The target is a bacterial protein of the thermonuclease family, and the binder is a nanobody (VHH), numbered sequentially rather than by an antibody scheme.

Target sequence: MNVPVLSYLLVLGLLGACSSGASQSGEGSVIEGTAVVVDGDGVEIDGRKIRLFGIDAPETGQYCERDDGVRWRCGQYSTVELDRLAGGRRLSCEVKDVDPYDRPVAVCRAGDRDIAAEQVRGGWAVAYRRYSERYIELEDEARRARRGVWQGSFEKPWDWRRRMREN

Starting binder: QVQLQESGGGLVQPGGSLRLSCAASGSGITPYLMGWYRQDPGKGRELVALITRSGNIDYAGSVKGRFTISRDNAKNTVYLEMSSLKPEDTAVYYCNALVTINGEIAHIFWGQGTQVTVSS

Folding the sequences together gives this model.
Amino acid sequence: MNVPVLSYLLVLGLLGACSSGASQSGEGSVIEGTAVVVDGDGVEIDGRKIRLFGIDAPETGQYCERDDGVRWRCGQYSTVELDRLAGGRRLSCEVKDVDPYDRPVAVCRAGDRDIAAEQVRGGWAVAYRRYSERYIELEDEARRARRGVWQGSFEKPWDWRRRMREN
Amino acid sequence: QVQLQESGGGLVQPGGSLRLSCAASGSGITPYLMGWYRQDPGKGRELVALITRSGNIDYAGSVKGRFTISRDNAKNTVYLEMSSLKPEDTAVYYCNALVTINGEIAHIFWGQGTQVTVSS
């Protein structure tokens, strides 16, 4: 069997072609299963990491600041809130996009509840306005009510990630 | 409406032990995340330990192996068992909780604090 040589070359070709094909057919598909929460905007179903569409949550190590100057680990609270909404529950995730890291980007529901919408409405994630208007009104509601991260000041998650990379 | 009541602080010798408790009260509440922060005079408030309703735990590195967090979901109460106490553990310890009311959006609450003093 030419398995060592053919397997090496065919595996590289097949991985590239199969992965690309699955990514192209992923939009509009549905991923269903029991969720494990990864962070404030990510879940895992059957070992597959899924990013929640249209939102960005504080990173797990990220701190926010209350108006009285008290710093608190808001990224951990955002993760725990998503775990309350979705952890150990069966989700139905409609794929809207695939990110540069080949992760499905999806709208996920626990029953009738859009879990990204709940994260934003509670102030545990920001709307990712440059990519979707889906959650902007819920973010405005959370901000006006001073919920979650809106109770004080915080670095936007994308700015926090950029600063951490440069330091 | 939602109140967090700490107890169990006090004065203890180095190497000693204390057990802190914090009970959450209020109509229709479900505490999901409970835990402890502490504050030295003149320093910021730092995380000590957090525990989820399902029992997932996160400790600060400075207390791992010496402190144990636990909770009783039926009583909405979190405990911190502190052992091998050191003078640097002297602080006001604050209970903290992420709580839903009638299944609504979760909000953060803080206790009044309880003093722990480890005498030299």

The site on the target includes a helical face bearing Q76, Y77, V80 and R84, with W72, R73, W124, R147 and Q151 nearby. It offers aromatic and aliphatic surface among several arginines. All structures and binding effects described here are computed predictions, not measurements. Each mutant is compared with the parent sequence, the best design up to that point.

## Mutant 1: position 108

The mutation is I to T at position 108 in CDR3, where isoleucine rests against target W72, Y77 and W124. The predicted effect on binding is favorable, and T108 enters the parent sequence. Threonine keeps those contacts and adds a hydrogen bond to target Q151, which may explain the gain.

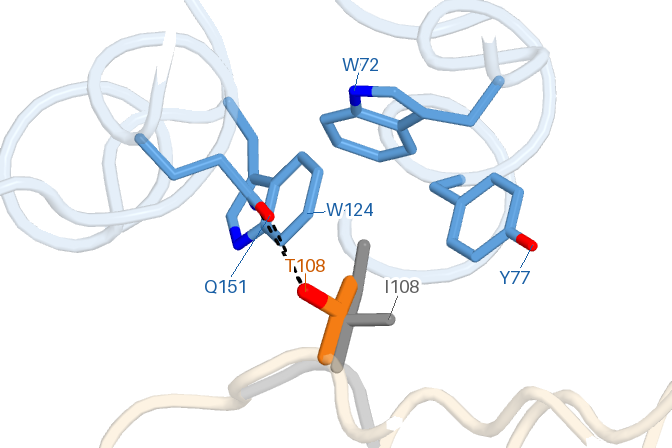
I to T at position 108, with the old side chain gray, the new one orange, and target W72, Y77, W124 and Q151 blue. The close-ups each come from a single predicted structure, whose polar contacts are dashed; the text goes by what most predictions agree on, which may be fewer bonds.

## Mutant 2: positions 98 and 106

CDR3 receives L to E at position 98 and A to V at position 106. L98 contacts target V80 and W124, while A106 grazes target E81, R84 and W124. Predicted binding trails far behind that of the parent sequence, which stays. No reliable complex emerges. Burying a carboxylate against nonpolar surface is a plausible cause, though the mutations are not separated.

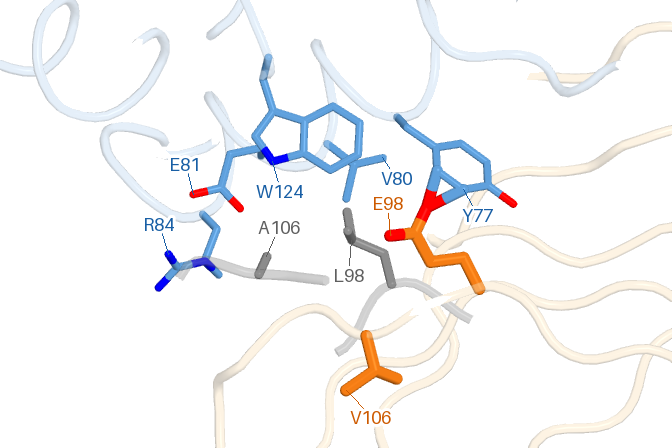
L to E at position 98 and A to V at position 106, with target Y77, V80, E81, R84 and W124.

## Mutant 3: position 96

N to P at position 96 replaces a CDR3 asparagine that lies against target Y77 and hydrogen-bonds to it. The mutant is predicted to lose much of its affinity and is dropped. Its placement is uncertain, but proline lacks the side-chain amide and may distort the base of the loop.

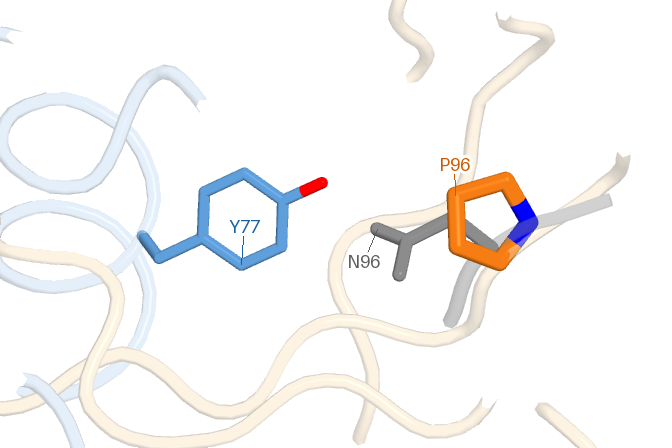
N to P at position 96, superimposed on the parent pose, with target Y77.

## Mutant 4: position 98

L to M at position 98 changes the leucine touching target V80 and W124. With methionine introduced, modelled affinity falls sharply, so leucine stays. There is no dependable structure to inspect, but the result suggests that hydrophobicity alone is insufficient and that shape matters.

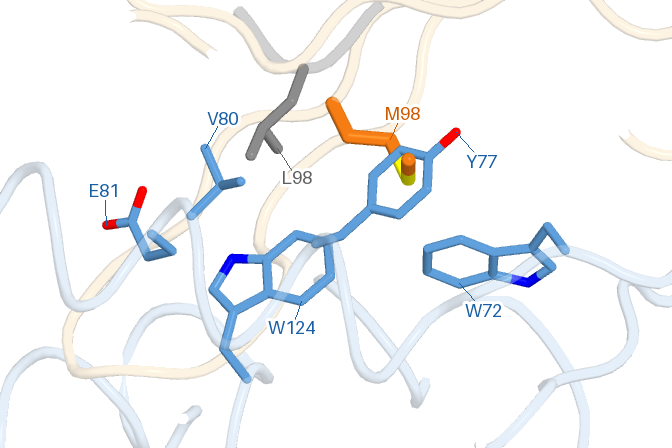
L to M at position 98, with target W72, Y77, V80, E81 and W124.

## Mutant 5: position 32

In CDR1, Y to N at position 32 replaces a ring lying against target R84. The mutant's predicted hold is firmer than that of the parent sequence, and N32 is carried forward. Asparagine only brushes target V80 and R84, while binder L50 gains contact with target Q76. A smaller residue may let the binder settle differently, though the contacts give no clear explanation.

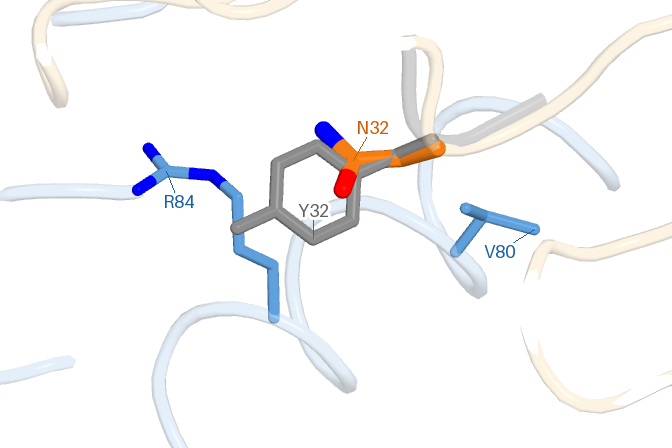
Y to N at position 32, with target V80 and R84.

## Mutant 6: position 108

T to E at position 108 replaces a threonine that now touches target W72 and Y77 and hydrogen-bonds to target Q151. The modelled complex is likely far looser, and threonine stays. Glutamate forms a salt bridge with target R73 but gives up the threonine's contacts. Binder L50 and D58 also lose interactions with target Q76, and binder I105 leaves target R147. The charge appears to shift the interface at too high a cost.

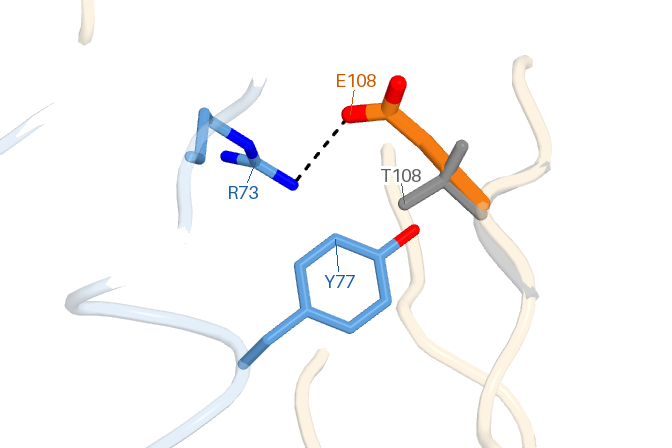
T to E at position 108, with the parent binder superimposed on the new pose beside target R73 and Y77.

## Mutant 7: position 98

L to T at position 98 alters a side chain now nestled among target Y77, V80 and W124. The computed effect on binding is strongly unfavorable, and the parent sequence stands. No convincing binding mode appears. Threonine is probably too short and polar for this patch.

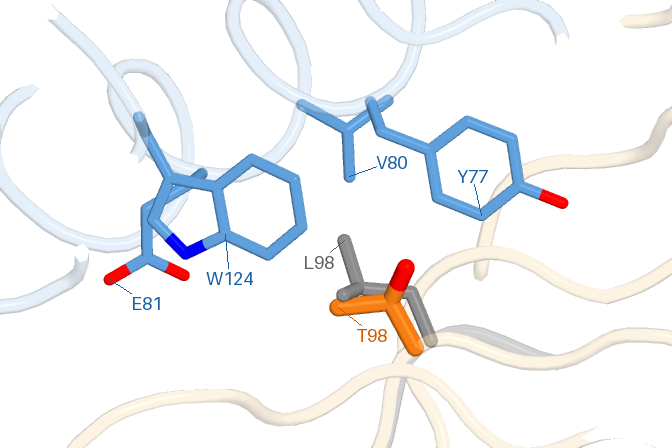
L to T at position 98, with target Y77, V80, E81 and W124.

## Mutant 8: positions 52 and 108

T to V at position 52 in CDR2 accompanies T to L at position 108. T52 skims target V80, while T108 meets target W72, Y77 and Q151. Predicted binding falls far short of the parent sequence's, so neither is kept. V52 now presses on target V80, and binder D58 on target Q76. L108 retains the aromatic contacts without the hydrogen bond. Losing that bond or the beta-branched shape may matter, but V52 could also be responsible.

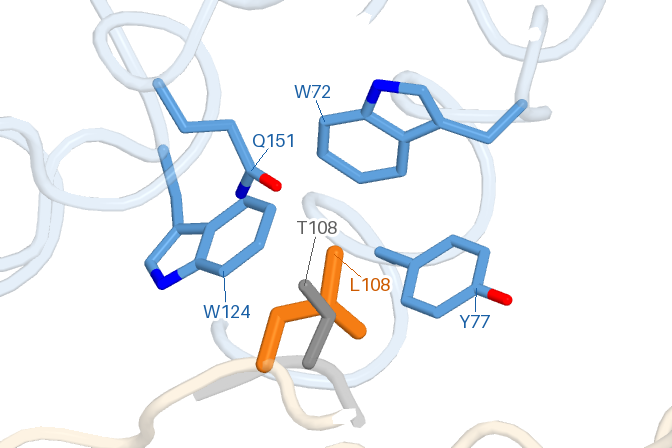
T to L at position 108, with target W72, Y77, W124 and Q151.

## Mutant 9: position 105

I to E at position 105 changes a CDR3 residue leaning on target R147. The mutant suffers a large loss of predicted affinity and is set aside. Glutamate keeps the contact and adds a salt bridge to the same arginine, so the contacts do not explain the loss. The ion pair may fail to repay the cost of shedding water.

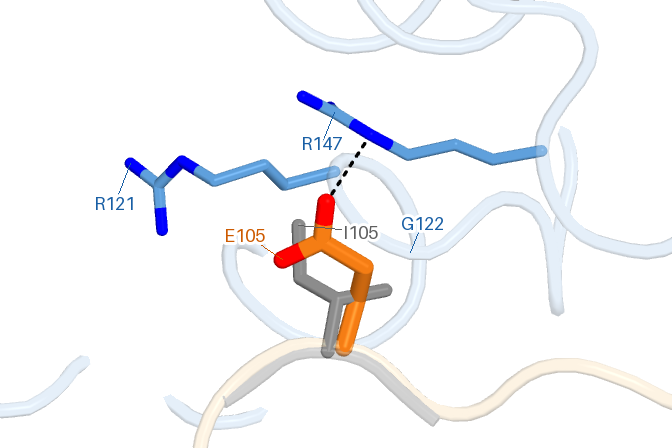
I to E at position 105, with target R121, G122 and R147.

## Mutant 10: positions 107 and 108

H to Y at position 107 comes with T to I at position 108. H107 has no consistent target partner, while T108 contacts target W72, Y77 and Q151. With both introduced, predicted affinity rises, and both join the parent sequence.

The restored isoleucine trades the hydrogen bond to target Q151 for contact with target W124, and binder L50 leaves target Q76. Y107 makes no lasting contact either. Since threonine beats isoleucine in mutant 1, the gain may reflect an indirect effect of Y107 or the background now containing N32. Neither mutation can take sole credit.

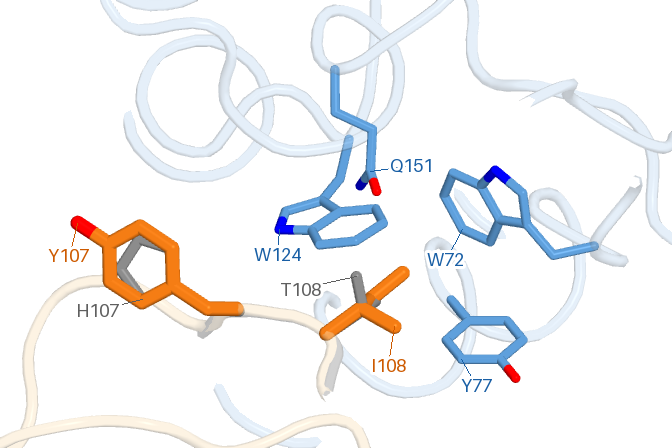
H to Y at position 107 and T to I at position 108, with target W72, Y77, W124 and Q151.

## Mutant 11: position 96

N to W at position 96 replaces the amide hydrogen-bonded to target Y77. The mutant's predicted hold is far looser, and asparagine remains. The binder cannot be placed reliably. The bulky indole probably crowds the tyrosine and, like proline, cannot reproduce the amide's bond.

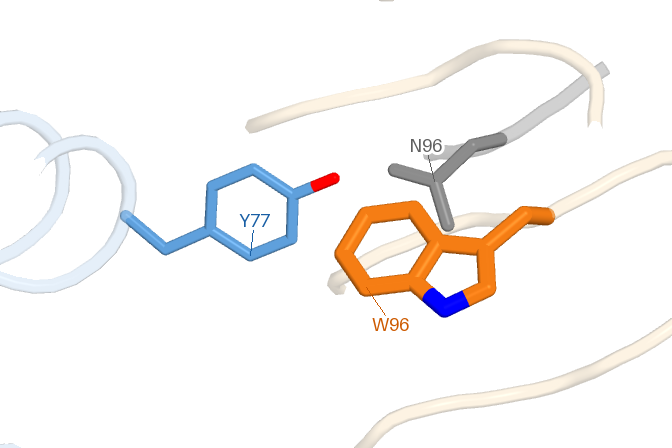
N to W at position 96, with target Y77.

## Mutant 12: position 98

L to G at position 98 changes the residue meeting target Y77, V80 and W124. The complex is expected to be much looser than with the parent sequence, which is retained. No trustworthy arrangement emerges. Glycine presumably leaves a cavity and makes CDR3 more flexible.

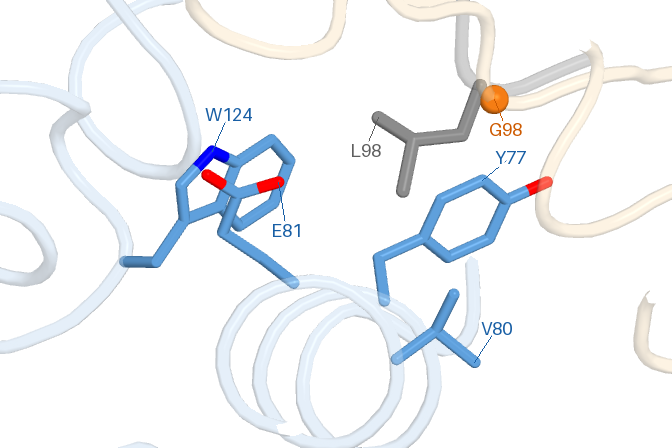
L to G at position 98, with target Y77, V80, E81 and W124.

## Mutant 13: positions 98 and 100

L to V at position 98 is paired with T to D at position 100. L98 touches target Y77, V80 and W124, while T100 rests on target R84 and hydrogen-bonds to it. The predicted effect is strongly unfavorable, and both are discarded. The binding mode is unresolved. Valine's shorter reach would fit the other results at position 98, but aspartate may contribute.

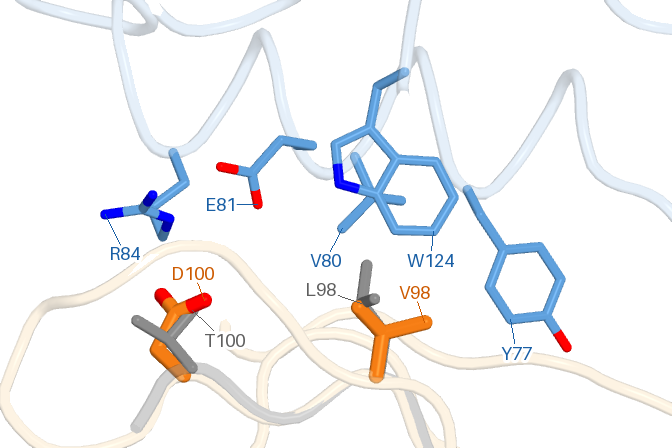
L to V at position 98 and T to D at position 100, superimposed on the parent pose, with target Y77, V80, R84 and W124.

## Mutant 14: position 33

L to V at position 33 shortens a CDR1 side chain contacting target Y77 and V80. Computed binding trails that of the parent sequence by a wide margin, so leucine stays. Valine still reaches both residues, but binder Y37 loses its hydrogen bond to target Y77, and binder L98 loses target V80. Leucine may set the spacing these other contacts need.

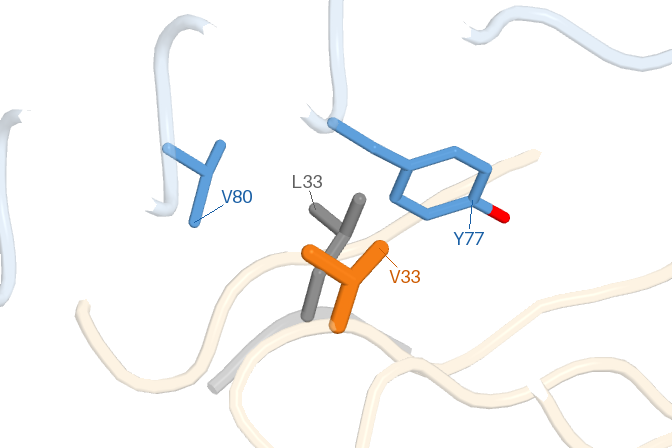
L to V at position 33, with target Y77 and V80.

## Mutant 15: positions 50 and 108

L to A at position 50 in CDR2 comes with I to K at position 108. Both original residues touch target Y77, and I108 also meets target W72 and W124. The mutant is predicted to lose affinity heavily and is not kept. No credible complex results. Alanine may leave a gap, and lysine brings positive charge toward an arginine-rich site, but their effects cannot be separated.

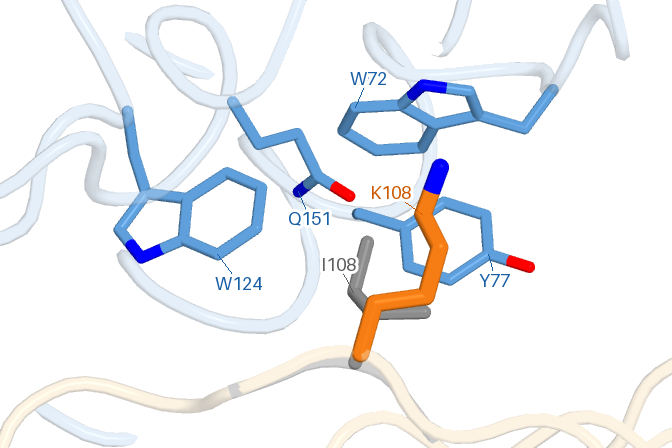
I to K at position 108, superimposed on the parent pose, with target W72, Y77, W124 and Q151.

## Mutant 16: position 58

D to E at position 58 lengthens a CDR2 residue that forms a salt bridge with target R73 and a hydrogen bond with target Q76. With glutamate introduced, predicted affinity holds about steady, and the parent sequence is unchanged. The salt bridge survives while the hydrogen bond disappears, suggesting that the latter is dispensable.

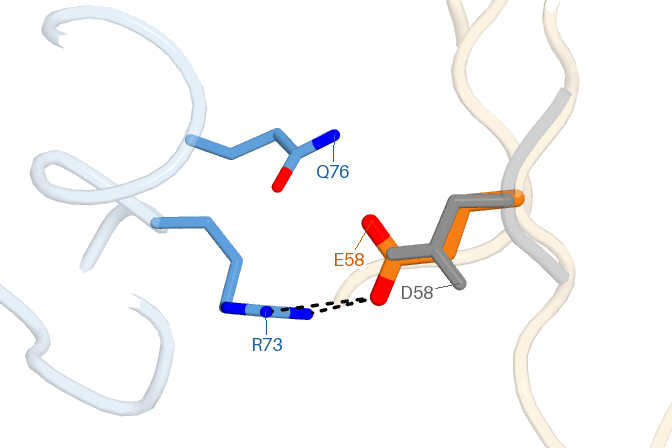
D to E at position 58, with target R73 and Q76.

## The best design and what the target favors

Mutant 10 is the best design, with a confidently modelled interface and far better predicted binding than the start. Its net mutations are Y to N at position 32 and H to Y at position 107.

Final binder: QVQLQESGGGLVQPGGSLRLSCAASGSGITPNLMGWYRQDPGKGRELVALITRSGNIDYAGSVKGRFTISRDNAKNTVYLEMSSLKPEDTAVYYCNALVTINGEIAYIFWGQGTQVTVSS

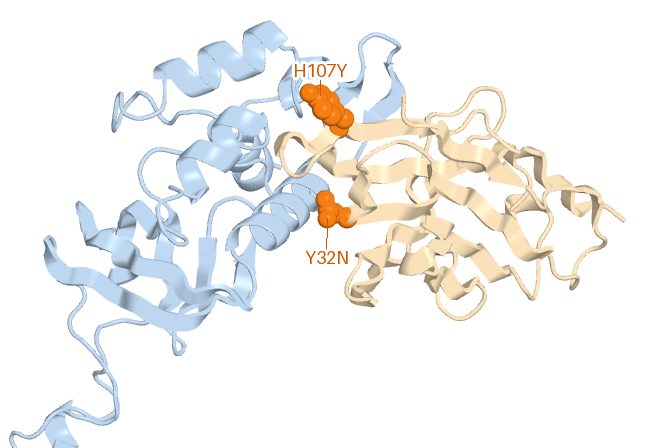
The final complex, with the target pale blue, the binder pale orange and side chains that differ from the start as orange spheres.

The predictions favor a close fit around target Y77 and its neighbors W72, V80 and W124. Binder L33, L50, L98 and I108 supply the nonpolar surface, while binder Y37 and N96 hydrogen-bond to the tyrosine. Leucine is preferred at positions 33 and 98, and asparagine at 96. Position 108 accepts beta-branched isoleucine or threonine, depending on context.

Around this core, the models favor an acidic residue at binder position 58 for target R73, and asparagine over tyrosine at 32. The best design also keeps binder T100 against target R84, binder I105 against target R147, and framework W110 against target R66, V70 and W72.

The predictions argue against replacing binder L98 or N96, shortening L33, or placing charge against the aromatic patch. They also caution against adding acids merely because target arginines are near: glutamate at binder position 105 or 108 forms a salt bridge, yet predicted binding is far weaker.